A nanobody against a Coprobacter T9SS sorting domain

The surface this nanobody covers is a stretch of beta strands and an adjoining loop on a T9SS type A sorting domain-containing protein from Coprobacter. Tyrosine and aliphatic side chains lie there alongside charged groups and exposed backbone. All structures and binding effects described here come from computation, not measurement, and may be mistaken.

The target sequence, which may be one domain of the protein: MALGLISAFNSFFTSDTKIRYTLSEDVVNANLYIYNMQGTQIKNISGLSGGAGVITINGRELKAGMYIYTLIADGKEVDTKRMILTD

The starting nanobody: EVQLQASGGGFVQPGGSLRLSCAASGATSSPIMTGWFRQAPGKEREFVSAIIGSSGGSHYYADSVKGRFTISRDNSKNTVYLQMNSLRAEDTATYYCAWRFVTSGGPAELYWGQGTQVTVSS

A model of the two together, with the target as the first chain:
């Protein structure tokens, strides 16, 4: 199974953004960082642990647009991807 | 300390080409992002192109430059390039390179190069 970031999308009906990830089971601590394309950190979601997970960002906290998101586990970059969120 | 040196700007006629370079010195690890942004007078800085990810990387472009600009990276020289073809007046801007690394304290802020001016005019 591939480790890292799998997908990100807006929910059509709730405007929630969901990000799926998989980390090695031995990961102790992980964060997901989200940046806009101007380089500004929009979110730092902490407390992620090993295994598979889904992060939900509620409401309309992320407007439509392009973002970079990066998964850092135990101090090391695991995966960094771009996402495009549409209305 | 990482320092970025951007170069290659200049004056060019519409339809012309320029190649921008951005060399990094002082880097101790591979970046998770290398990219180009631009800012025209009176406008906010906007994304142009980036290579995302520390290995190989995926290449992304703003819609306004797709098909005309090509980003590339030479890891042996710690240098990222932007080949700009079919230039138009609206490409006139100061172009900035930016690199992001991961440190022991988490993701670093973007390192920004000095701007290099691109002017497209007849």
């Amino acid at each position: 199974m591939a480790l890292g970031l799998i997908s990100a999308f807006n929910s059509f009906f709730t405007s929630d953004t969901k990000i799926r990830y998989t980390l090695s089971e031995d990961v102790v601590n992980a964060n997901l960082y989200i940046y806009n394309m101007q380089g500004t950190q929009i979110k730092n979601i902490s407390g992620l642990s090993g295994g598979a997970g889904v992060i939900t960002i509620n409401g309309r906290e992320l407007k439509a647009g392009m973002y970079i998101y990066t998964l850092i586990a135990d101090g090391k970059e695991v995966d960094t991807k771009r996402m495009i969120l549409t209305d | 300390e990482v320092q970025l040196q951007a170069s290659g700007g200049g004056f060019v006629q519409p339809g012309g080409s320029l190649r921008l370079s951005c060399a990094a010195s002082g880097a101790t690890s591979s970046p998770i992002m290398t990219g180009w942004f631009r800012q025209a007078p009176g406008k906010e800085r906007e994304f142009v192109s980036a290579i995302i990810g520390s290995s190989g990387g995926s290449h992304y472009y703003a819609d306004s430059v797709k098909g005309r600009f090509t980003i590339s990276r030479d890891n042996s020289k710690n240098t990222v390039y932007l080949q700009m073809n079919s230039l138009r007046a609206e490409d006139t801007a100061t172009y900035y390179c930016a690199w992001r690394f991961v440190t022991s304290g988490g993701p670093a802020e973007l390192y920004w190069g000095q701007g290099t001016q691109v002017t497209v005019s007849s």

Numbering runs sequentially along each chain and follows no antibody scheme. In the starting model, the binder's CDR1 residue I32 rests against target T70 and E77. In CDR2, I52 meets target I68, T80 and K81, and S54 hydrogen-bonds to target E77. From CDR3, R100, V102, P107 and L110 together cover target Y33, Y35, G39 and I72, while framework residues F37, F47 and Y60 reach target M37, M66 and R82. Every mutation is in the binder, and each trial is built on and compared with the current lead, initially this starting design.

The first trial combines I32L and P107L and comes out behind in the prediction. Binder I32 had touched target T70 and E77, and P107 had nestled against target Y33, Y35 and I72. The variant has no reliable docked arrangement. Leucine keeps both sites hydrophobic, but it branches differently from isoleucine and lacks the rigid ring of proline, so either change could spoil the fit.

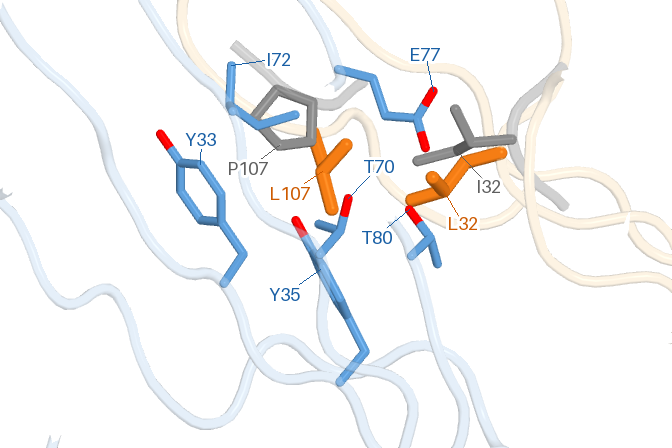
I32L and P107L near target Y33, Y35, T70, I72 and E77, with old side chains in gray, new ones in orange and target residues in blue. Dashes in these pictures mark polar contacts in a single prediction; the text goes by what most predictions agree on, which may be fewer bonds.

M33F, in CDR1, is expected to enhance affinity and becomes the current lead. Neither methionine nor phenylalanine makes a consistent target contact here, and the binder loses the contacts of I32 with target T70 and of F47 with target M66. The interface therefore does not explain the gain, though the stiffer ring may help organize the binder's loops.

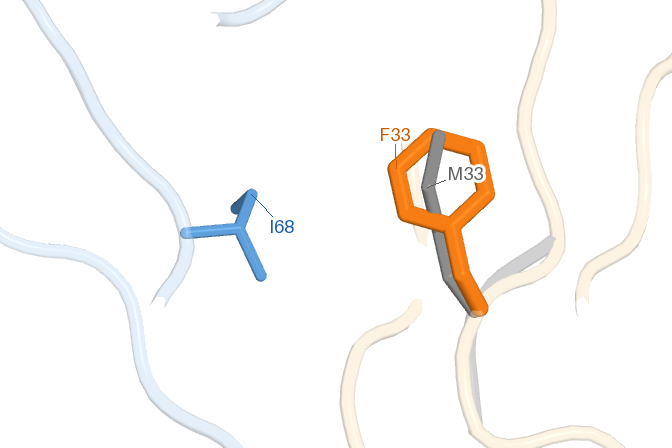
M33F shown with target I68.

With I32T, I52H and S58D together, the design comes out ahead in the prediction, and all three are carried forward. Binder T32 touches target E77, as isoleucine did. H52 keeps the contact with target I68, gives up T80 and K81, and now lies against target M37 and hydrogen-bonds to its backbone. Binder S58 had no stable partner, whereas D58 touches target I68 and forms a salt bridge with target R82.

The nanobody also shifts. Its F33 now meets target Q38 and G39, and F47 moves from target M37 to Q38, while Y60 leaves target R82 and P107 leaves target Y35. A ring that can both pack and hydrogen-bond, and an acid facing an arginine, are plausible sources of the gain, but no mutation can be credited alone.

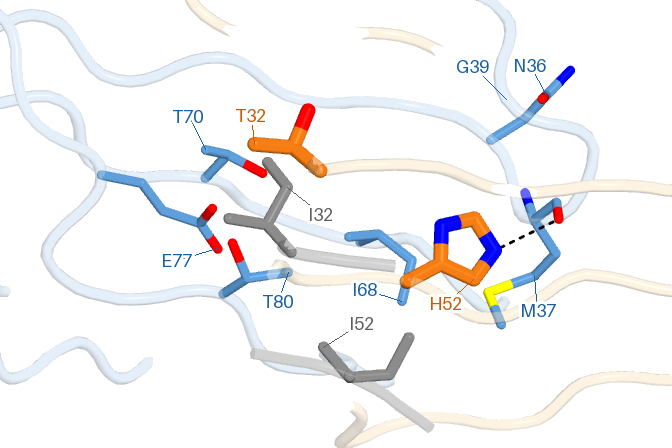
I52H and I32T among target N36, M37, G39, I68, T70, E77 and T80.

Pairing F33V with S54Q is expected to reduce affinity sharply. In the current lead, binder F33 covers target Q38 and G39, and S54 hydrogen-bonds to target E77, with backbone taking part as well. The variant cannot be placed with confidence. Valine may be too short to reach the target loop, and glutamine too long for the close polar pairing.

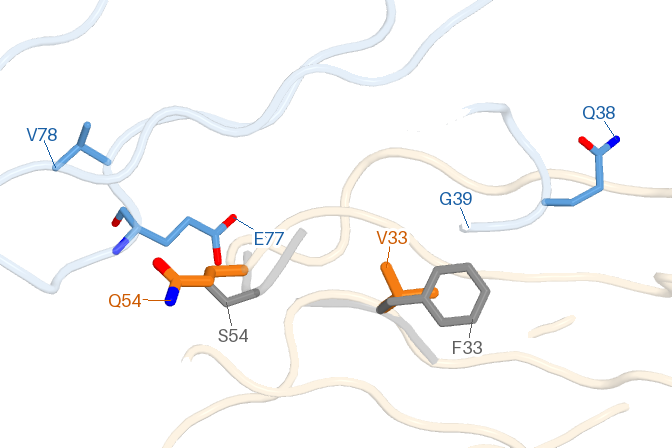
F33V and S54Q laid onto the earlier design's pose, with target Q38, G39, E77 and V78.

The next trial, H59R with P107W, falls far behind in the prediction. Binder H59 in CDR2 had only grazed target R82, and P107 had rested on target Y33. No dependable binding geometry emerges. Arginine would bring positive charge near R82, and tryptophan would add much bulk to CDR3, but their effects cannot be separated.

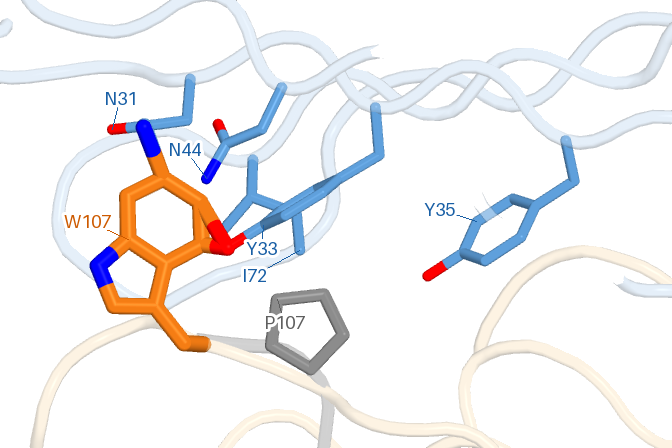
P107W with target N31, Y33, Y35, N44 and I72.

For F33L, S54F and D58E, the prediction is a large loss of affinity. The mutations alter the binder's contacts with target Q38 and G39, with E77 and with R82, respectively, and leave the docking uncertain. Phenylalanine cannot supply the hydroxyl of serine. Glutamate retains the negative charge, but with two other mutations present, this trial cannot show whether its extra length is tolerated.

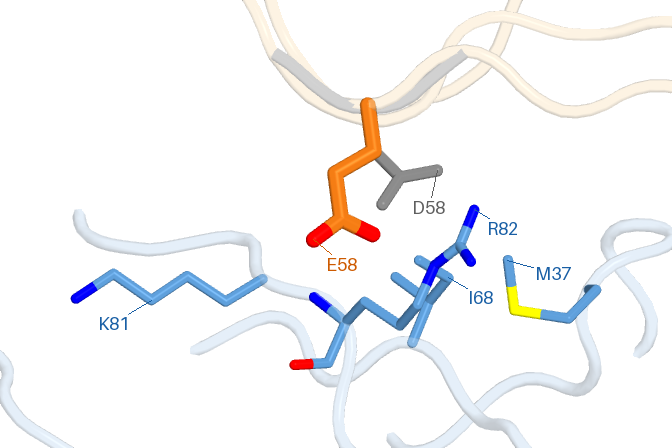
D58E laid onto the earlier design's pose, beside target M37, I68, K81 and R82.

T32I, R100Y and G106E together come out well behind in the prediction. Binder T32 had touched target E77, and G106 had just brushed target Y33. R100 had lain along target Y35 while hydrogen-bonding to the backbone of target G39. The model finds no convincing complex. Tyrosine may fail to reproduce the reach of arginine, and replacing glycine may restrict CDR3.

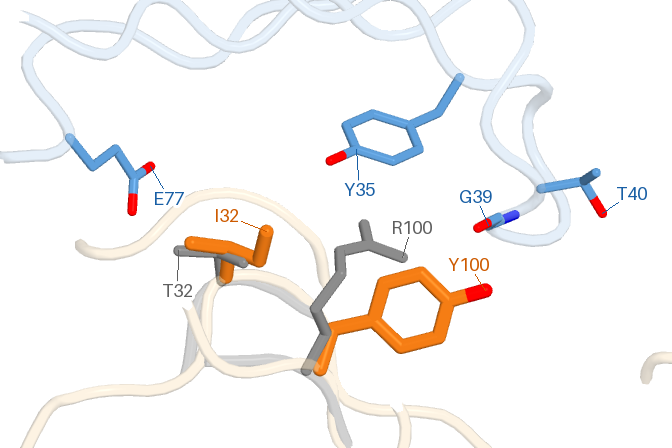
R100Y and T32I laid onto the earlier design's pose, with target Y35, G39, T40 and E77.

V102I leaves predicted affinity about the same, so the current lead keeps its valine. Binder residue 102, in CDR3, still sits against target I72, and isoleucine also reaches target E77. There appears to be room for another carbon, but little to gain from bringing it next to an acidic residue.

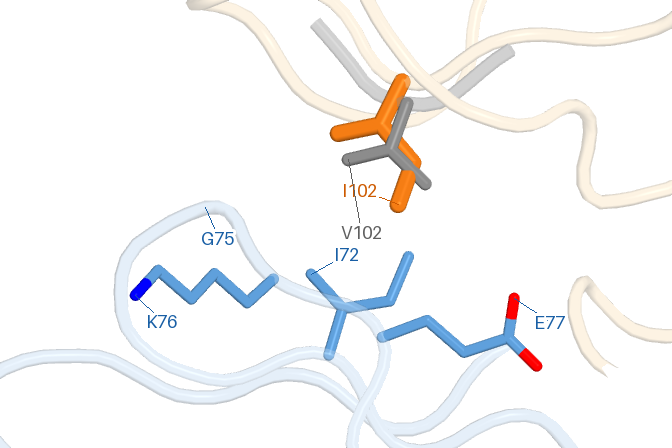
V102I beside target I72, G75, K76 and E77.

R100F, tried alone, is expected to reduce affinity greatly. The binder's contacts with target Y35 and the G39 backbone give way to a complex with no well-defined orientation. Phenylalanine could in principle lie against a tyrosine, but its side chain cannot donate a hydrogen bond. This suggests that the site needs arginine's combination of a long packing surface and a polar tip.

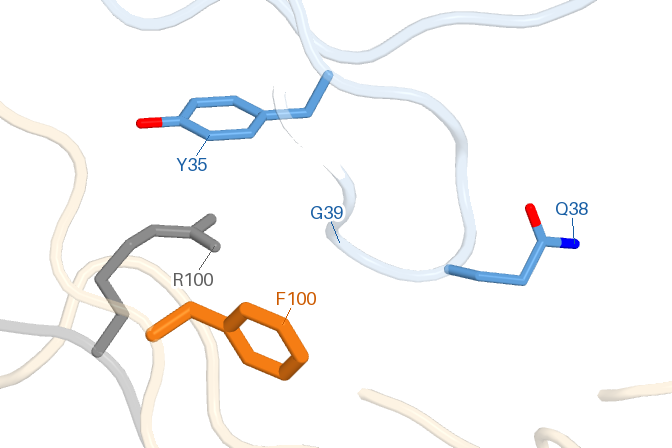
R100F laid onto the earlier design's pose, near target Y35, Q38 and G39.

Combining F33L, S54A and D58V puts the design far behind in the prediction. The variant has no trustworthy placement, and its chemistry offers several possible reasons. It removes the ring facing target Q38 and G39, the hydroxyl available to target E77 and the charge paired with target R82.

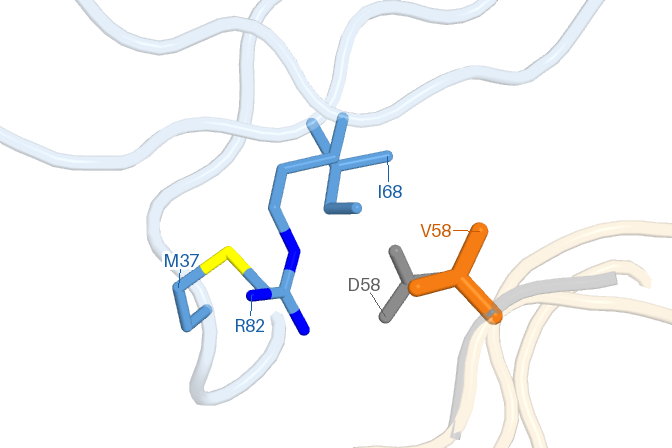
D58V laid onto the earlier design's pose, with target M37, I68 and R82.

A steep drop in affinity is predicted for G53S, D58Q and P107D. Binder G53 in CDR2 had skimmed target E77 and T80, D58 had paired with target R82, and P107 had met target Y33. The new contacts cannot be read reliably. Serine adds bulk close to the target, neutral glutamine cannot make a salt bridge, and aspartate puts charge at a formerly nonpolar contact. Any of these could contribute.

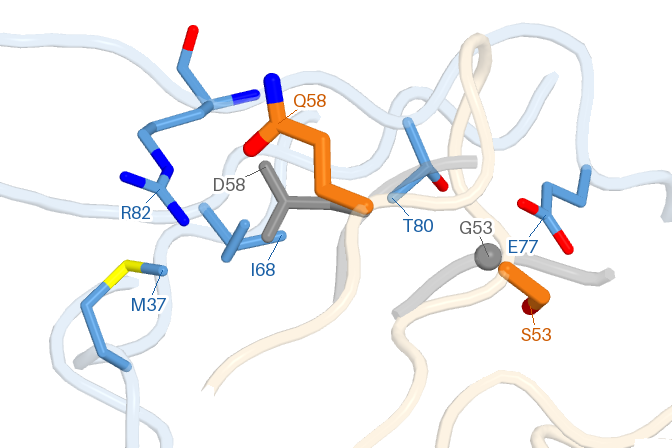
D58Q and G53S laid onto the earlier design's pose, among target M37, I68, E77, T80 and R82.

T32V with F33L also comes out far behind in the prediction. The CDR1 contacts with target E77, Q38 and G39 are replaced by an unresolved docking. Because valine is close to threonine in shape, suspicion falls on the loss of the binder's F33 ring, though the pair does not isolate it.

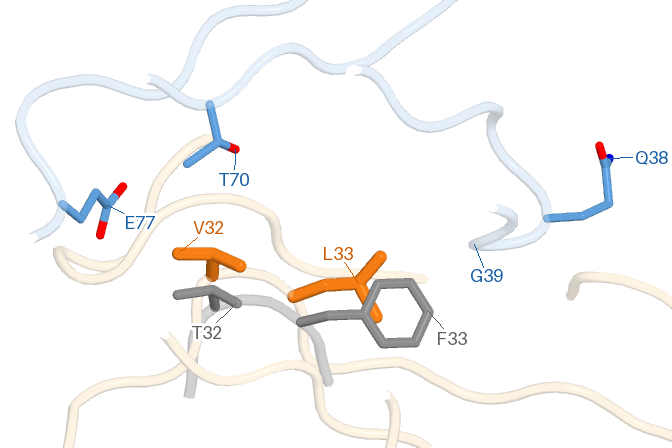
T32V and F33L with target Q38, G39, T70 and E77.

The combination of T32I and G105S is expected to enhance affinity, and it becomes the current lead. Binder residue 32 returns to its original isoleucine and still touches target E77. Residue 105, in CDR3, has no lasting target contact as either glycine or serine. The contacts offer no clear explanation, although serine might steady the loop. The result does suggest that T32I was not the main problem when it accompanied R100Y and G106E.

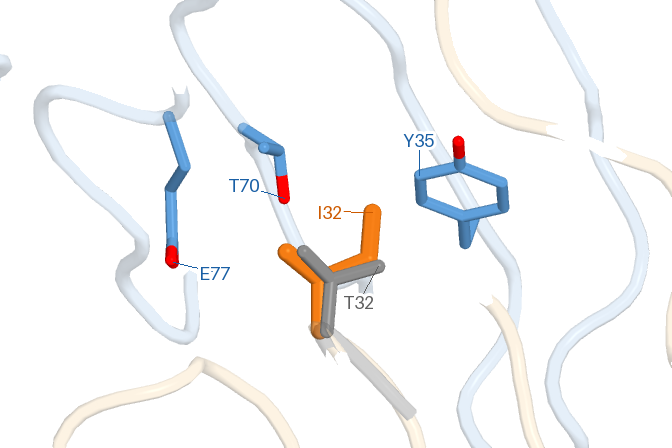
T32I near target Y35, T70 and E77.

With H52W and S54H, the design trails far behind in the prediction. Binder W52 spreads across target Y35, G39, I68 and T80, but loses histidine's contact with target M37, including the backbone hydrogen bond. H54 preserves the hydrogen bonding to target E77 and also presses against it. Elsewhere, binder V102 gains target K76, while H59 loses a backbone hydrogen bond to target R82 that the current lead makes. Broader contact apparently does not make up for the lost polar links.

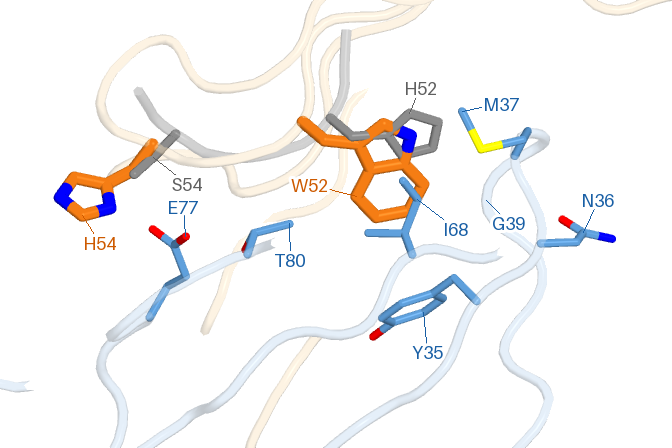
H52W and S54H among target Y35, N36, M37, G39, I68, E77 and T80.

G53L together with R100Y is expected to reduce affinity by a wide margin. The variant does not settle convincingly on the target. Leucine may crowd the place where binder G53 approaches target E77 and T80. Tyrosine again takes away the arginine that links target Y35 and G39, and although it has a hydroxyl, its geometry is quite different.

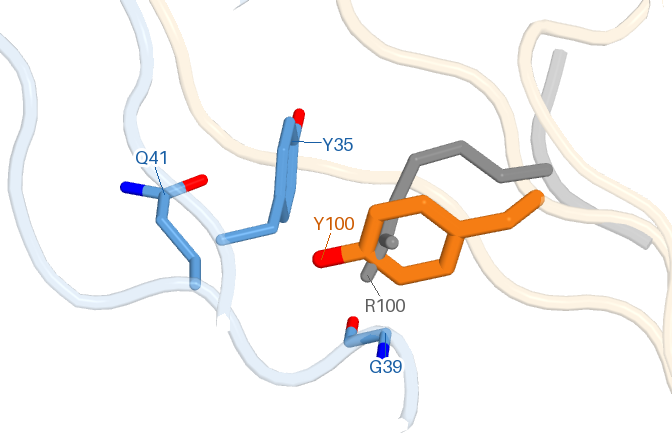
R100Y laid onto the earlier design's pose, with target Y35, G39 and Q41.

V102L comes out behind in the prediction. Binder L102 keeps the contact with target I72 and adds one with target K76, so no lost partner accounts for the decline. Since isoleucine was tolerated, the position may prefer a side chain that branches at the beta carbon, as valine and isoleucine do.

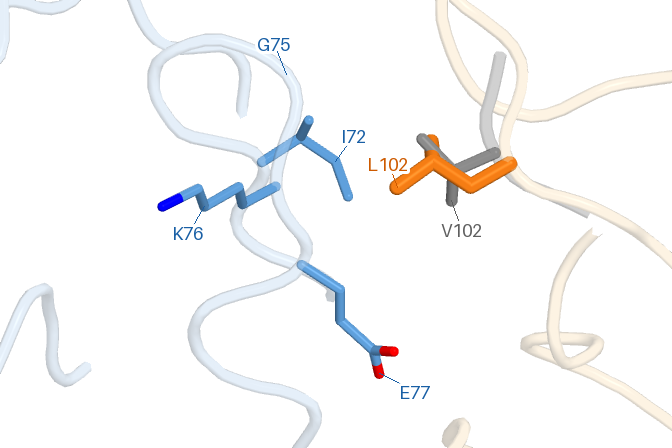
V102L beside target I72, G75, K76 and E77.

G53H on its own brings a large fall in predicted affinity. Binder G53 had made only glancing contact with target E77 and T80, yet with histidine there is no credible docked structure. Glycine probably allows a close approach or a CDR2 backbone shape that a side chain disrupts, which would also fit the serine and leucine variants.

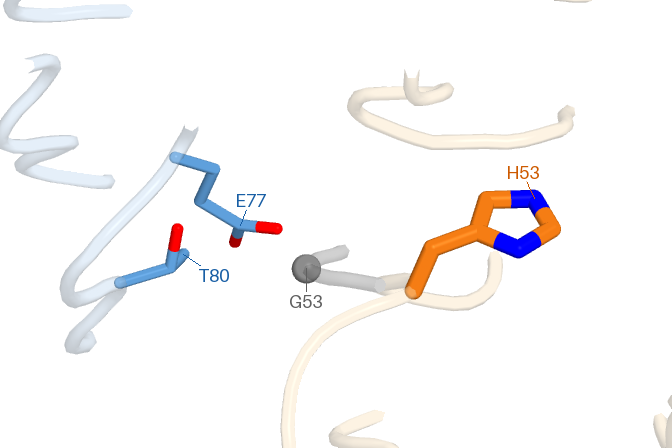
G53H laid onto the earlier design's pose, next to target E77 and T80.

The best design overall is the lead obtained with T32I and G105S. It differs from the starting nanobody by M33F, I52H, S58D and G105S, comes out far ahead of it in the prediction, and has a confidently modelled interface.

Its sequence: EVQLQASGGGFVQPGGSLRLSCAASGATSSPIFTGWFRQAPGKEREFVSAIHGSSGGDHYYADSVKGRFTISRDNSKNTVYLQMNSLRAEDTATYYCAWRFVTSSGPAELYWGQGTQVTVSS

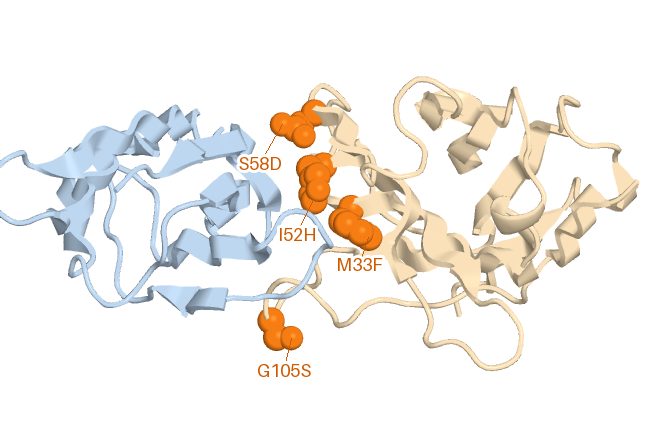
The whole final complex, with the target in pale blue, the binder in pale orange and side chains that differ from the start as orange spheres.

Against this target, the predictions favor a binder that combines close packing with well-placed polar groups. In CDR2, they favor histidine at 52 for the target's M37 backbone and I68, serine at 54 for target E77, and aspartate at 58 for target R82, supported by the backbone hydrogen bond of binder H59. These preferences come from combined mutations and are less certain individually. In CDR3, they favor arginine at 100 to span target Y35 and G39, valine or isoleucine at 102 against target I72, and retaining proline at 107 beside target Y33 and I72. In CDR1, the favored design has isoleucine at 32 by target E77 and phenylalanine at 33 over target Q38 and G39, while framework F47 and Y60 cover target Q38, M37 and M66.

The clearest things to avoid, according to single mutations, are phenylalanine in place of binder R100, a bulky replacement for G53 and, less severely, leucine at 102. The combined trials also argue against smaller aliphatic residues at binder position 33, losing the charge at 58, and large rings at 52 and 54 that add contact at the apparent cost of hydrogen bonds.